Edits to a minibinder against a bacterial DUF3418 domain-containing protein

The target was a bacterial DUF3418 domain-containing protein.

Target sequence: RLEKYSGNPARDAAREADIQELEQMWQEKTDGLVKQGLPVSDDLAAFRWMIEELRVSLFAQELKTPYPVSVKRLLKVWDILNKM

Starting binder sequence: SHPLPHLSRRDRLRLVIRNIRRKARQIVRAAILLIQAARDSGDPFSPEELTELVRRMTRRVEQNTVDDLRRFRRRERRRDRHGHHADARR

In silico complex, binder last:
């Protein structure tokens, strides 16, 4: 639930959609591994944590220091994980 | 494999702590991957971003630890209530 810091409902909805897409990507990858009988690696489990930190960032006040987790950075991590 | 039919409270706590350590390792790996991805893409972390990353890592590990220990203590209290002879000494 992301309603606490919503000053622009359309922007908040777009941010939530980005997070849901990342969750779906993660879920599809992990479901495929489970179907193959393969373990979920520590790196893939770490990506789940990054998604949760991104969700928290939607509540952060923009006047604070720059947030280290973003959709752009998570997408680049994902590209790295899928090349391996 | 034949695990003990019953584990001592100390053994159950060791399993909880092992899981807490596993989650902490995953958080550290996440930080390493983020820093590497940012550097590889020409968008390296600023010092301020690194400071915030460390703060968030620490908070996540702390929250996971507190939550898991609280859950453990709740399970132990329920186990104690199920053993009625301890209550009978009142």
């Amino acid at each position: 639930r992301l309603e606490k810091y919503s000053g622009n409902p359309a922007r908040d909805a777009a941010r939530e959609a980005d997070i849901q897409e990342l969750e779906q990507m993660w879920q599809e990858k992990t479901d495929g591994l489970v179907k193959q009988g393969l373990p979920v690696s520590d790196d893939l489990a770490a990506f789940r944590w990054m998604i949760e930190e991104l969700r928290v960032s939607l509540f952060a006040q923009e006047l604070k220091t720059p947030y280290p987790v973003s959709v752009k950075r998570l997408l680049k991590v994902w590209d790295i994980l899928n090349k391996m | 494999s034949h695990p003990l039919p019953h584990l001592s409270r100390r053994d159950r706590l060791r399993l909880v702590i092992r899981n807490i350590r596993r989650k902490a390792r995953q958080i550290v790996r996440a930080a390493i991957l983020l820093i590497q991805a940012a550097r590889d893409s020409g968008d390296p972390f600023s010092p301020e971003e690194l400071t915030e990353l460390v703060r968030r890592m620490t908070r996540r590990v702390e929250q996971n630890t507190v939550d898991d220990l609280r859950r453990f203590r709740r399970r132990e209290r329920r186990r104690d209530r199920h053993g009625h002879h301890a209550d009978a000494r009142r």

All structures and binding effects described here were computed, and none was measured.

The first mutant carried R90Q, which the model indicated left the interface intact. Neither Arg90 nor Gln90, at the binder's C-terminus, held a steady target contact, so the lost charge presumably mattered little. The starting design remained the running best.

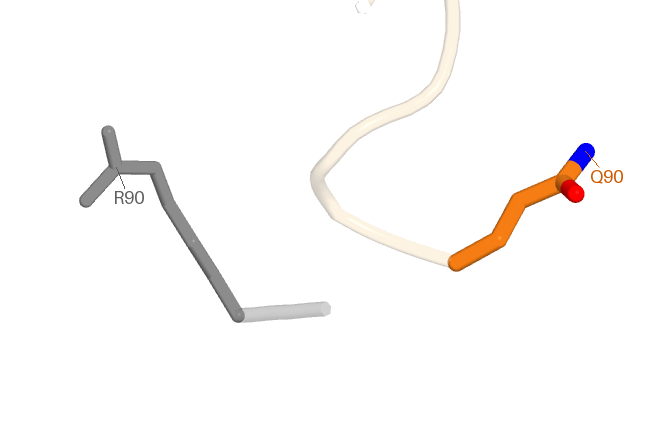
R90Q with no target residue near enough to draw; close-ups show old side chains in gray, new ones in orange and target residues in blue. Dashes in these pictures mark polar contacts in a single prediction; the description keeps to bonds found in a majority of the models.

Relative to the running best, L15A, F45L and V54I together made the predicted interaction neither stronger nor weaker. Helical positions 15 and 54 had no lasting target contact before or after. In the binder's connecting loop, Leu45 lay against target Pro68 and Arg73 as Phe45 had, suggesting that an aromatic ring was not essential there. The edits were not kept.

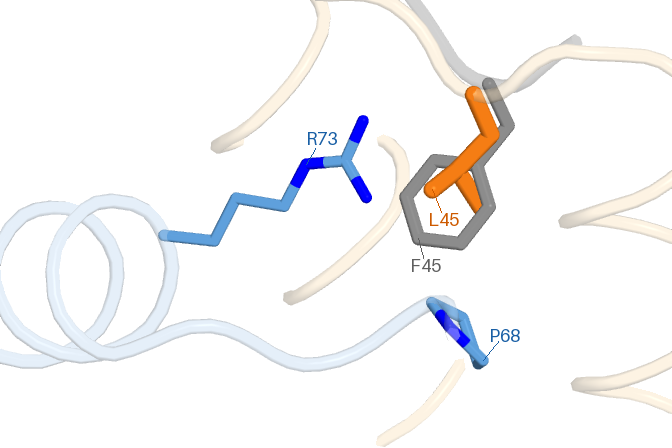
F45L beside target Pro68 and Arg73.

With L34M, A37L and L53V in place, the target was predicted to be engaged worse than by the running best. In the binder's first helix, Met34 kept target Met50 and added Val69, while Leu37 kept Val77 and exchanged Lys76 for Ile80. Val53, in the second helix, still met target Pro68. Elsewhere, losses included the hydrogen bond from binder Arg56 to target Tyr67. The bulkier first-helix residues may have shifted the fit, but no edit was isolated, and all were dropped.

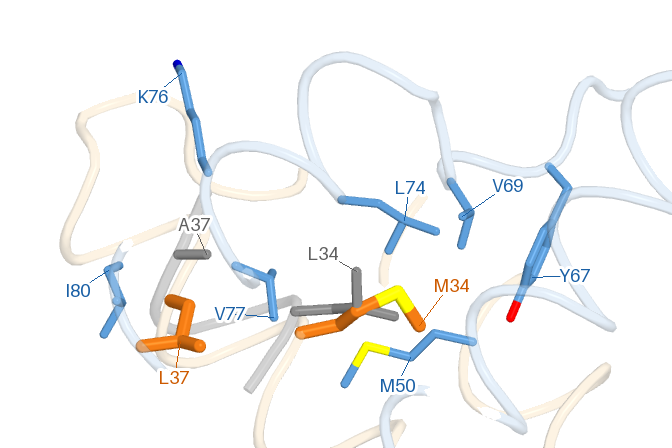
L34M and A37L near target Met50, Val69, Lys76, Val77 and Ile80.

With Q26K, P44E and R56P, the binder likely ranked far below the running best, and no reliable complex was modelled. Binder Gln26 had hydrogen-bonded to target Asp42, loop residue Pro44 had only grazed Arg73, and Arg56 had formed a salt bridge with Glu53 and a hydrogen bond to Tyr67. Proline could supply neither of the Arg56 bonds and tends to break helices, making it a plausible but unproven cause.

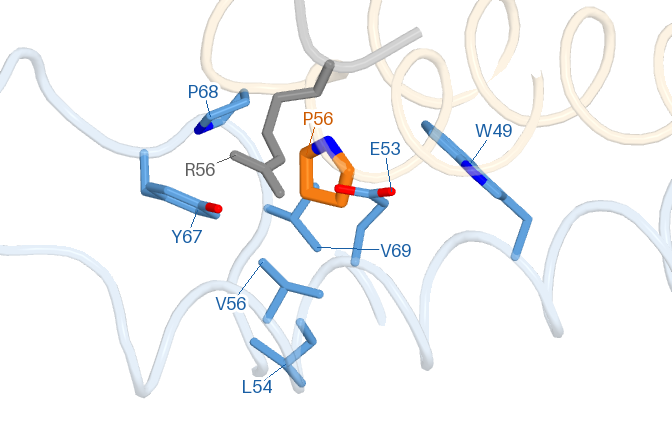
R56P overlaid on the earlier pose, near target Glu53 and Tyr67.

Relative to the running best, A37R probably bound far worse, and its placement on the target was uncertain. Ala37, in the binder's first helix, had rested against target Lys76 and Val77. A long, positive side chain likely suited neither the space there nor the neighboring lysine's charge.

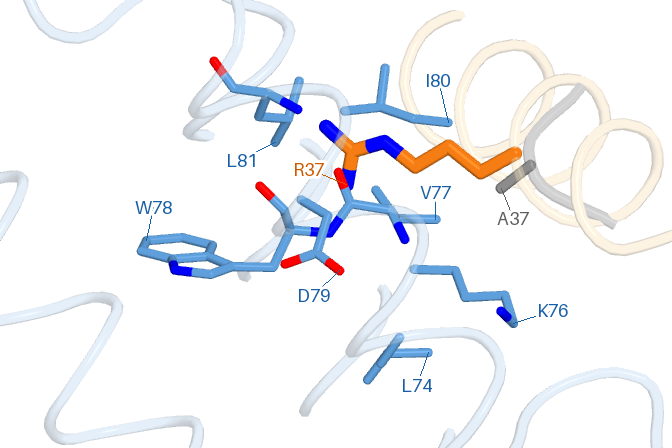
A37R overlaid on the earlier pose, near target Lys76, Val77 and Ile80.

Our calculations indicated that A30F, A37F and F45H together strongly disfavored complex formation, leaving no dependable pose. Binder Ala30 had sat against target Ala46, Trp49 and Met50, and Ala37 against Lys76 and Val77. Rings at these close approaches may have held the first helix off the target, although the more polar histidine could also have weakened the loop's packing against target Pro68 and Arg73.

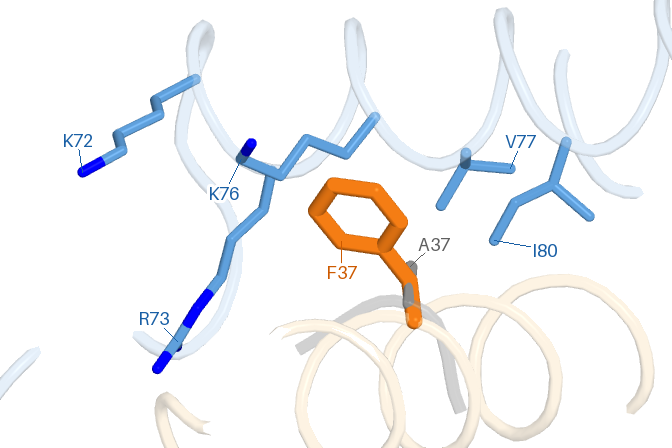
A37F overlaid on the earlier pose, near target Lys76 and Val77.

The model indicated that R29K, L33W and R60K together greatly weakened the interface, and it could not place the binder reliably. Binder Arg29 and Arg60 had formed salt bridges with target Asp43 and Glu53, respectively, and Leu33 had nestled against Asp43, Met50 and Leu81. Both lysines preserved the charge, so crowding by tryptophan was a reasonable suspect, though it was not tested alone.

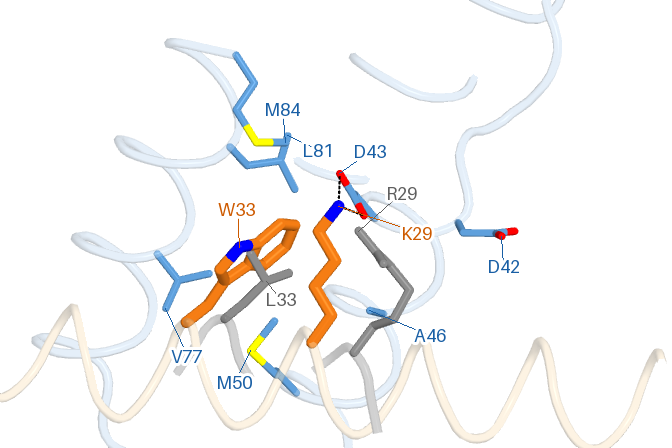
L33W and R29K near target Asp43, Met50 and Leu81.

Relative to the running best, R29L left the computed interaction about as strong. This first-helix position gave up its salt bridge with target Asp43, but leucine lay against Asp42, Asp43 and Ala46. The added packing apparently offset the lost charge pair. The edit was not carried forward.

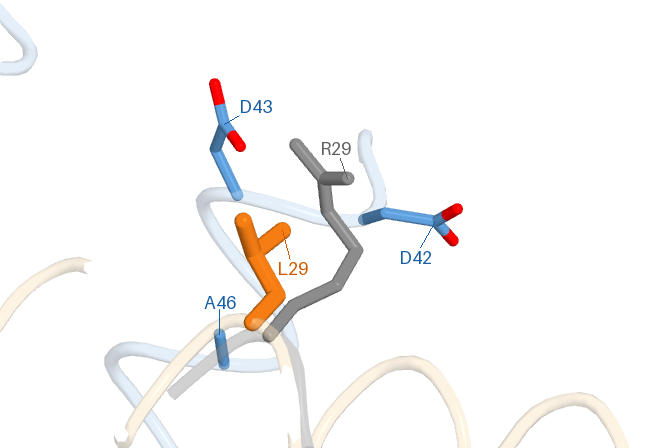
R29L beside target Asp42, Asp43 and Ala46.

With D43E, E52W and L53V in place, the target was predicted to be engaged better than by the running best. In the second helix, Glu52 had touched target Pro68, whereas Trp52 reached Lys64 and Thr65, and Val53 added Tyr67 to the Pro68 contact made by leucine. In the binder's loop, Asp43 had held target Arg73 through a salt bridge and a backbone hydrogen bond, but Glu43 only brushed it. Binder Glu49 also lost its salt bridge with that arginine. Broader packing along the target's loop may have outweighed these losses, though the individual contributions were unresolved. This mutant became the running best.

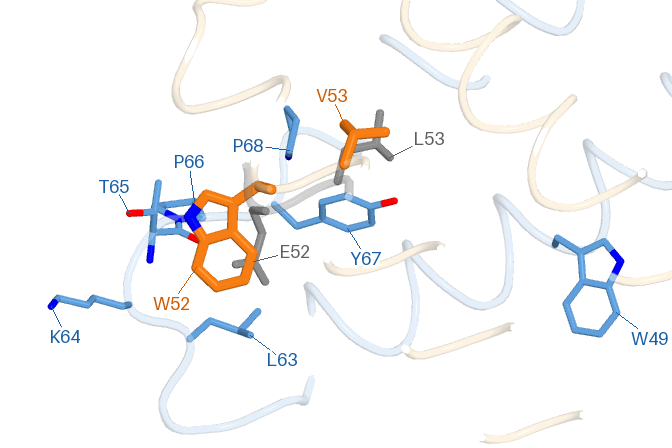
E52W and L53V near target Lys64, Thr65, Tyr67 and Pro68.

With R60L, the binder likely ranked below the running best. Arg60, in the binder's second helix, had lain against target Trp49 and formed a salt bridge with Glu53. The shorter, uncharged leucine made only marginal contact with Glu53, and in this background nothing appeared to compensate. Arg60 was retained.

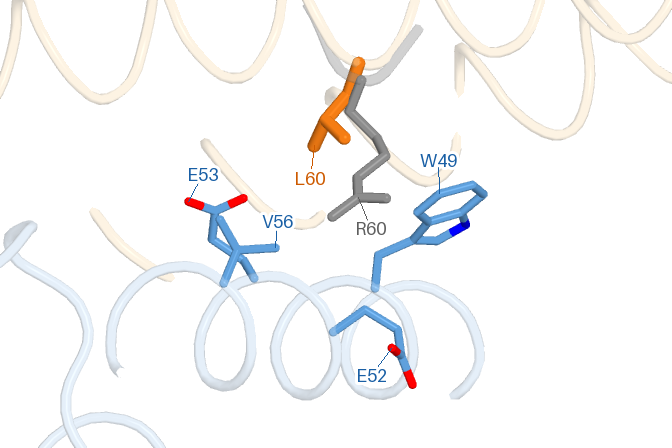
R60L near target Trp49 and Glu53.

Relative to the running best, R25Q probably bound far worse. Arg25, in the binder's first helix, had formed a salt bridge with target Asp42, whereas neutral Gln25 found no steady partner. Binder Gln26 and Trp52 gained packing against target Trp49 and Tyr67, respectively, but this apparently could not replace the charge pair.

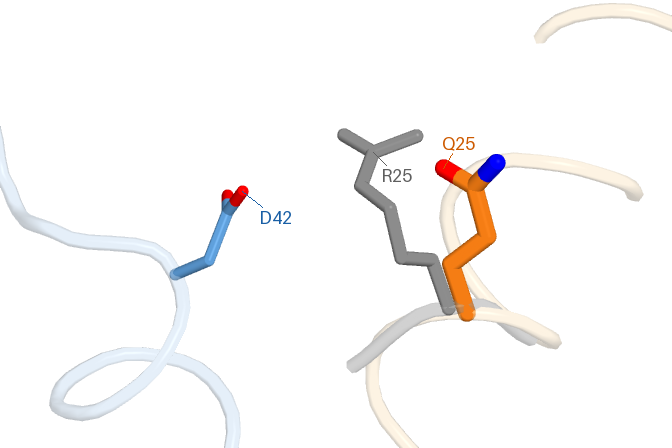
R25Q beside target Asp42.

Our calculations indicated that Q26N, Q36R and E43Q together strongly disfavored complex formation, with no trustworthy pose. In the running best, binder Gln26 had touched target Asp42 and Ala45 and hydrogen-bonded to Trp49, which the shorter asparagine might not reach. Gln36 had lacked a steady contact, and Glu43 had skimmed target Arg73. Their replacements made the binder more positive, possibly a drawback near the target's basic residues, but these effects could not be separated.

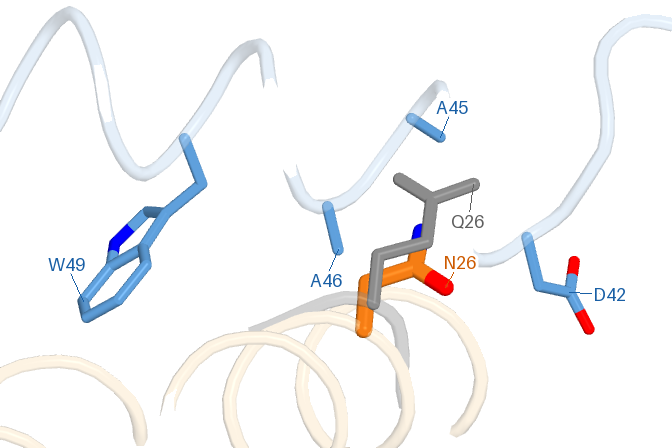
Q26N near target Asp42, Ala45, Ala46 and Trp49.

The model indicated that R29Y, A30Y and A37F together severely weakened the interface, again without a settled pose. These first-helix edits removed the salt bridge to target Asp43 and put rings where alanines had met target Ala46, Met50, Lys76 and Val77. Crowding was a likely explanation, consistent with the earlier mutants that enlarged those alanines.

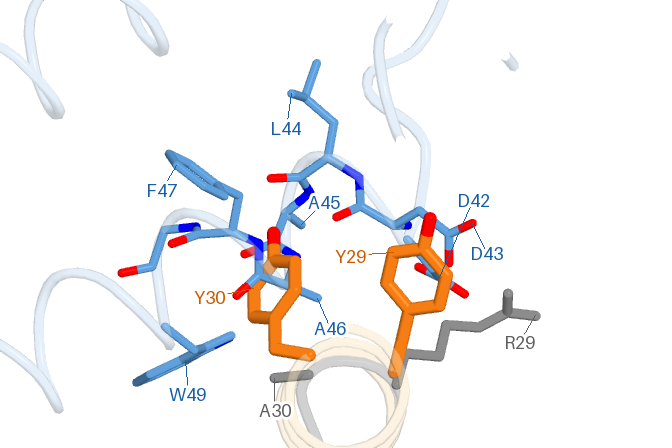
A30Y and R29Y overlaid on the earlier pose, near target Asp43, Ala46 and Trp49.

Relative to the running best, R29N made the predicted interaction far weaker. Binder Asn29 hydrogen-bonded to target Asp43 in place of arginine's salt bridge. Since leucine had been tolerated here in the starting design, charge loss alone seemed an incomplete explanation. Asparagine also lacked leucine's packing and is less favorable in helices.

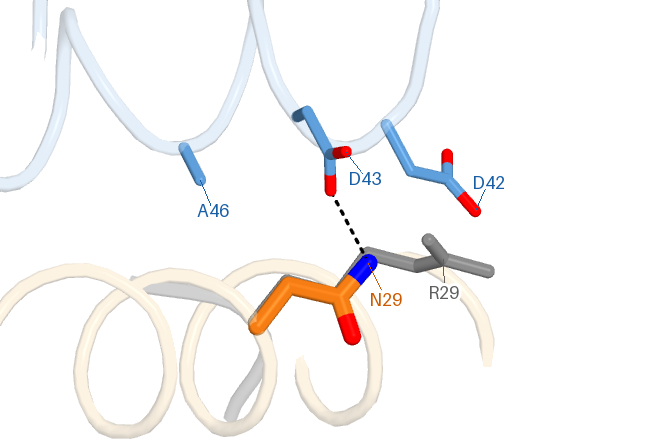
R29N beside target Asp42, Asp43 and Ala46.

With M57F in place, the target was predicted to be engaged better than by the running best. Met57, in the binder's second helix, had scarcely reached target Tyr67, whereas Phe57 lay against Glu53. The rigid ring may have filled this space more fully, even though binder Leu34 lost a contact with target Val69. The edit was carried into the new running best.

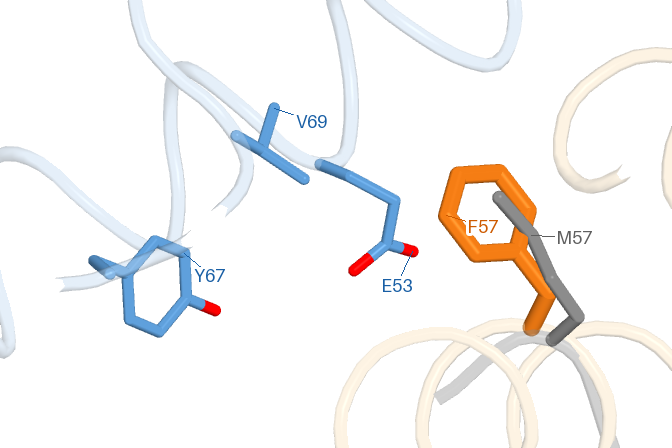
M57F near target Glu53, Tyr67 and Val69.

With R60L, now on the Phe57 background, the binder likely ranked alongside the running best. The salt bridge to target Glu53 and the contact with Trp49 were again lost, but this time Leu60 packed against Glu53, and binder Leu33 gained target Leu81. Neighboring Phe57 may have helped a nonpolar residue fit, making the charge pair less important. The edit was not adopted.

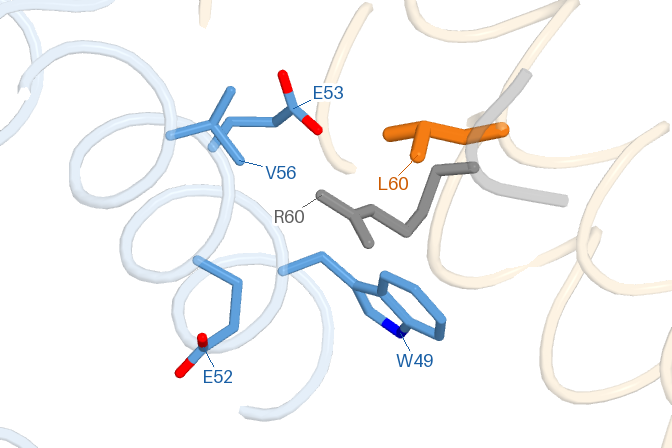
R60L near target Trp49, Glu53 and Val56.

The best design overall carried D43E, E52W, L53V and M57F, and was predicted to bind far better than the starting design, with a confidently modelled interface.

Final binder sequence: SHPLPHLSRRDRLRLVIRNIRRKARQIVRAAILLIQAARDSGEPFSPEELTWVVRRFTRRVEQNTVDDLRRFRRRERRRDRHGHHADARR

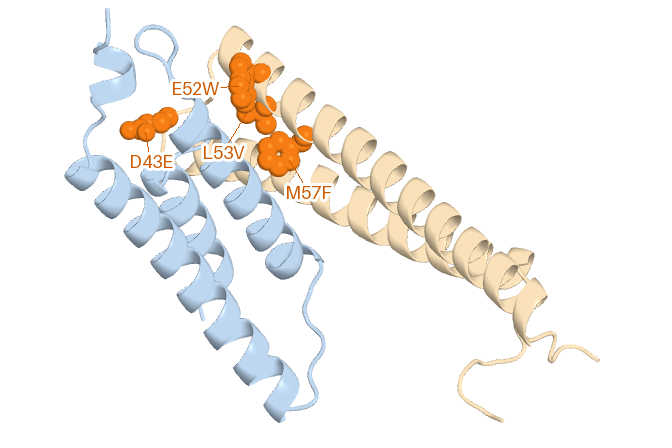
The final complex, with the target in pale blue, the binder in pale orange and side chains that differ from the start as orange spheres.

Overall, the predictions favored a first helix that fitted closely against the target and presented positive charge to its acidic residues. Binder Arg25 paired with target Asp42, while position 29, facing Asp43, accepted arginine or a well-packed leucine. Binder Gln26 and Ile27 met target Trp49, Leu33 and Leu34 covered Met50, and the small Ala30 and Ala37 sat against Ala46 and Val77, respectively.

In the loop and second helix, the predictions favored hydrophobic residues around target Tyr67 and Pro68: phenylalanine or leucine at binder position 45, and Trp52 with Val53, which arrived together with Glu43. In the final model, Trp52 lay against target Tyr67 and Pro68, and Glu43 formed a salt bridge with Lys72 and a backbone hydrogen bond to Arg73. Target Glu53 was met by binder Arg56, Phe57 and Arg60, the last replaceable by leucine only once Phe57 was present.

The clearest edits to avoid, each predicted to be very costly alone, were R25Q, R29N and A37R. Larger residues at binder positions 30, 33 and 37, asparagine at 26 and proline at 56 also appeared only in mutants predicted to bind worse, though apart from A37R that evidence came from combined edits.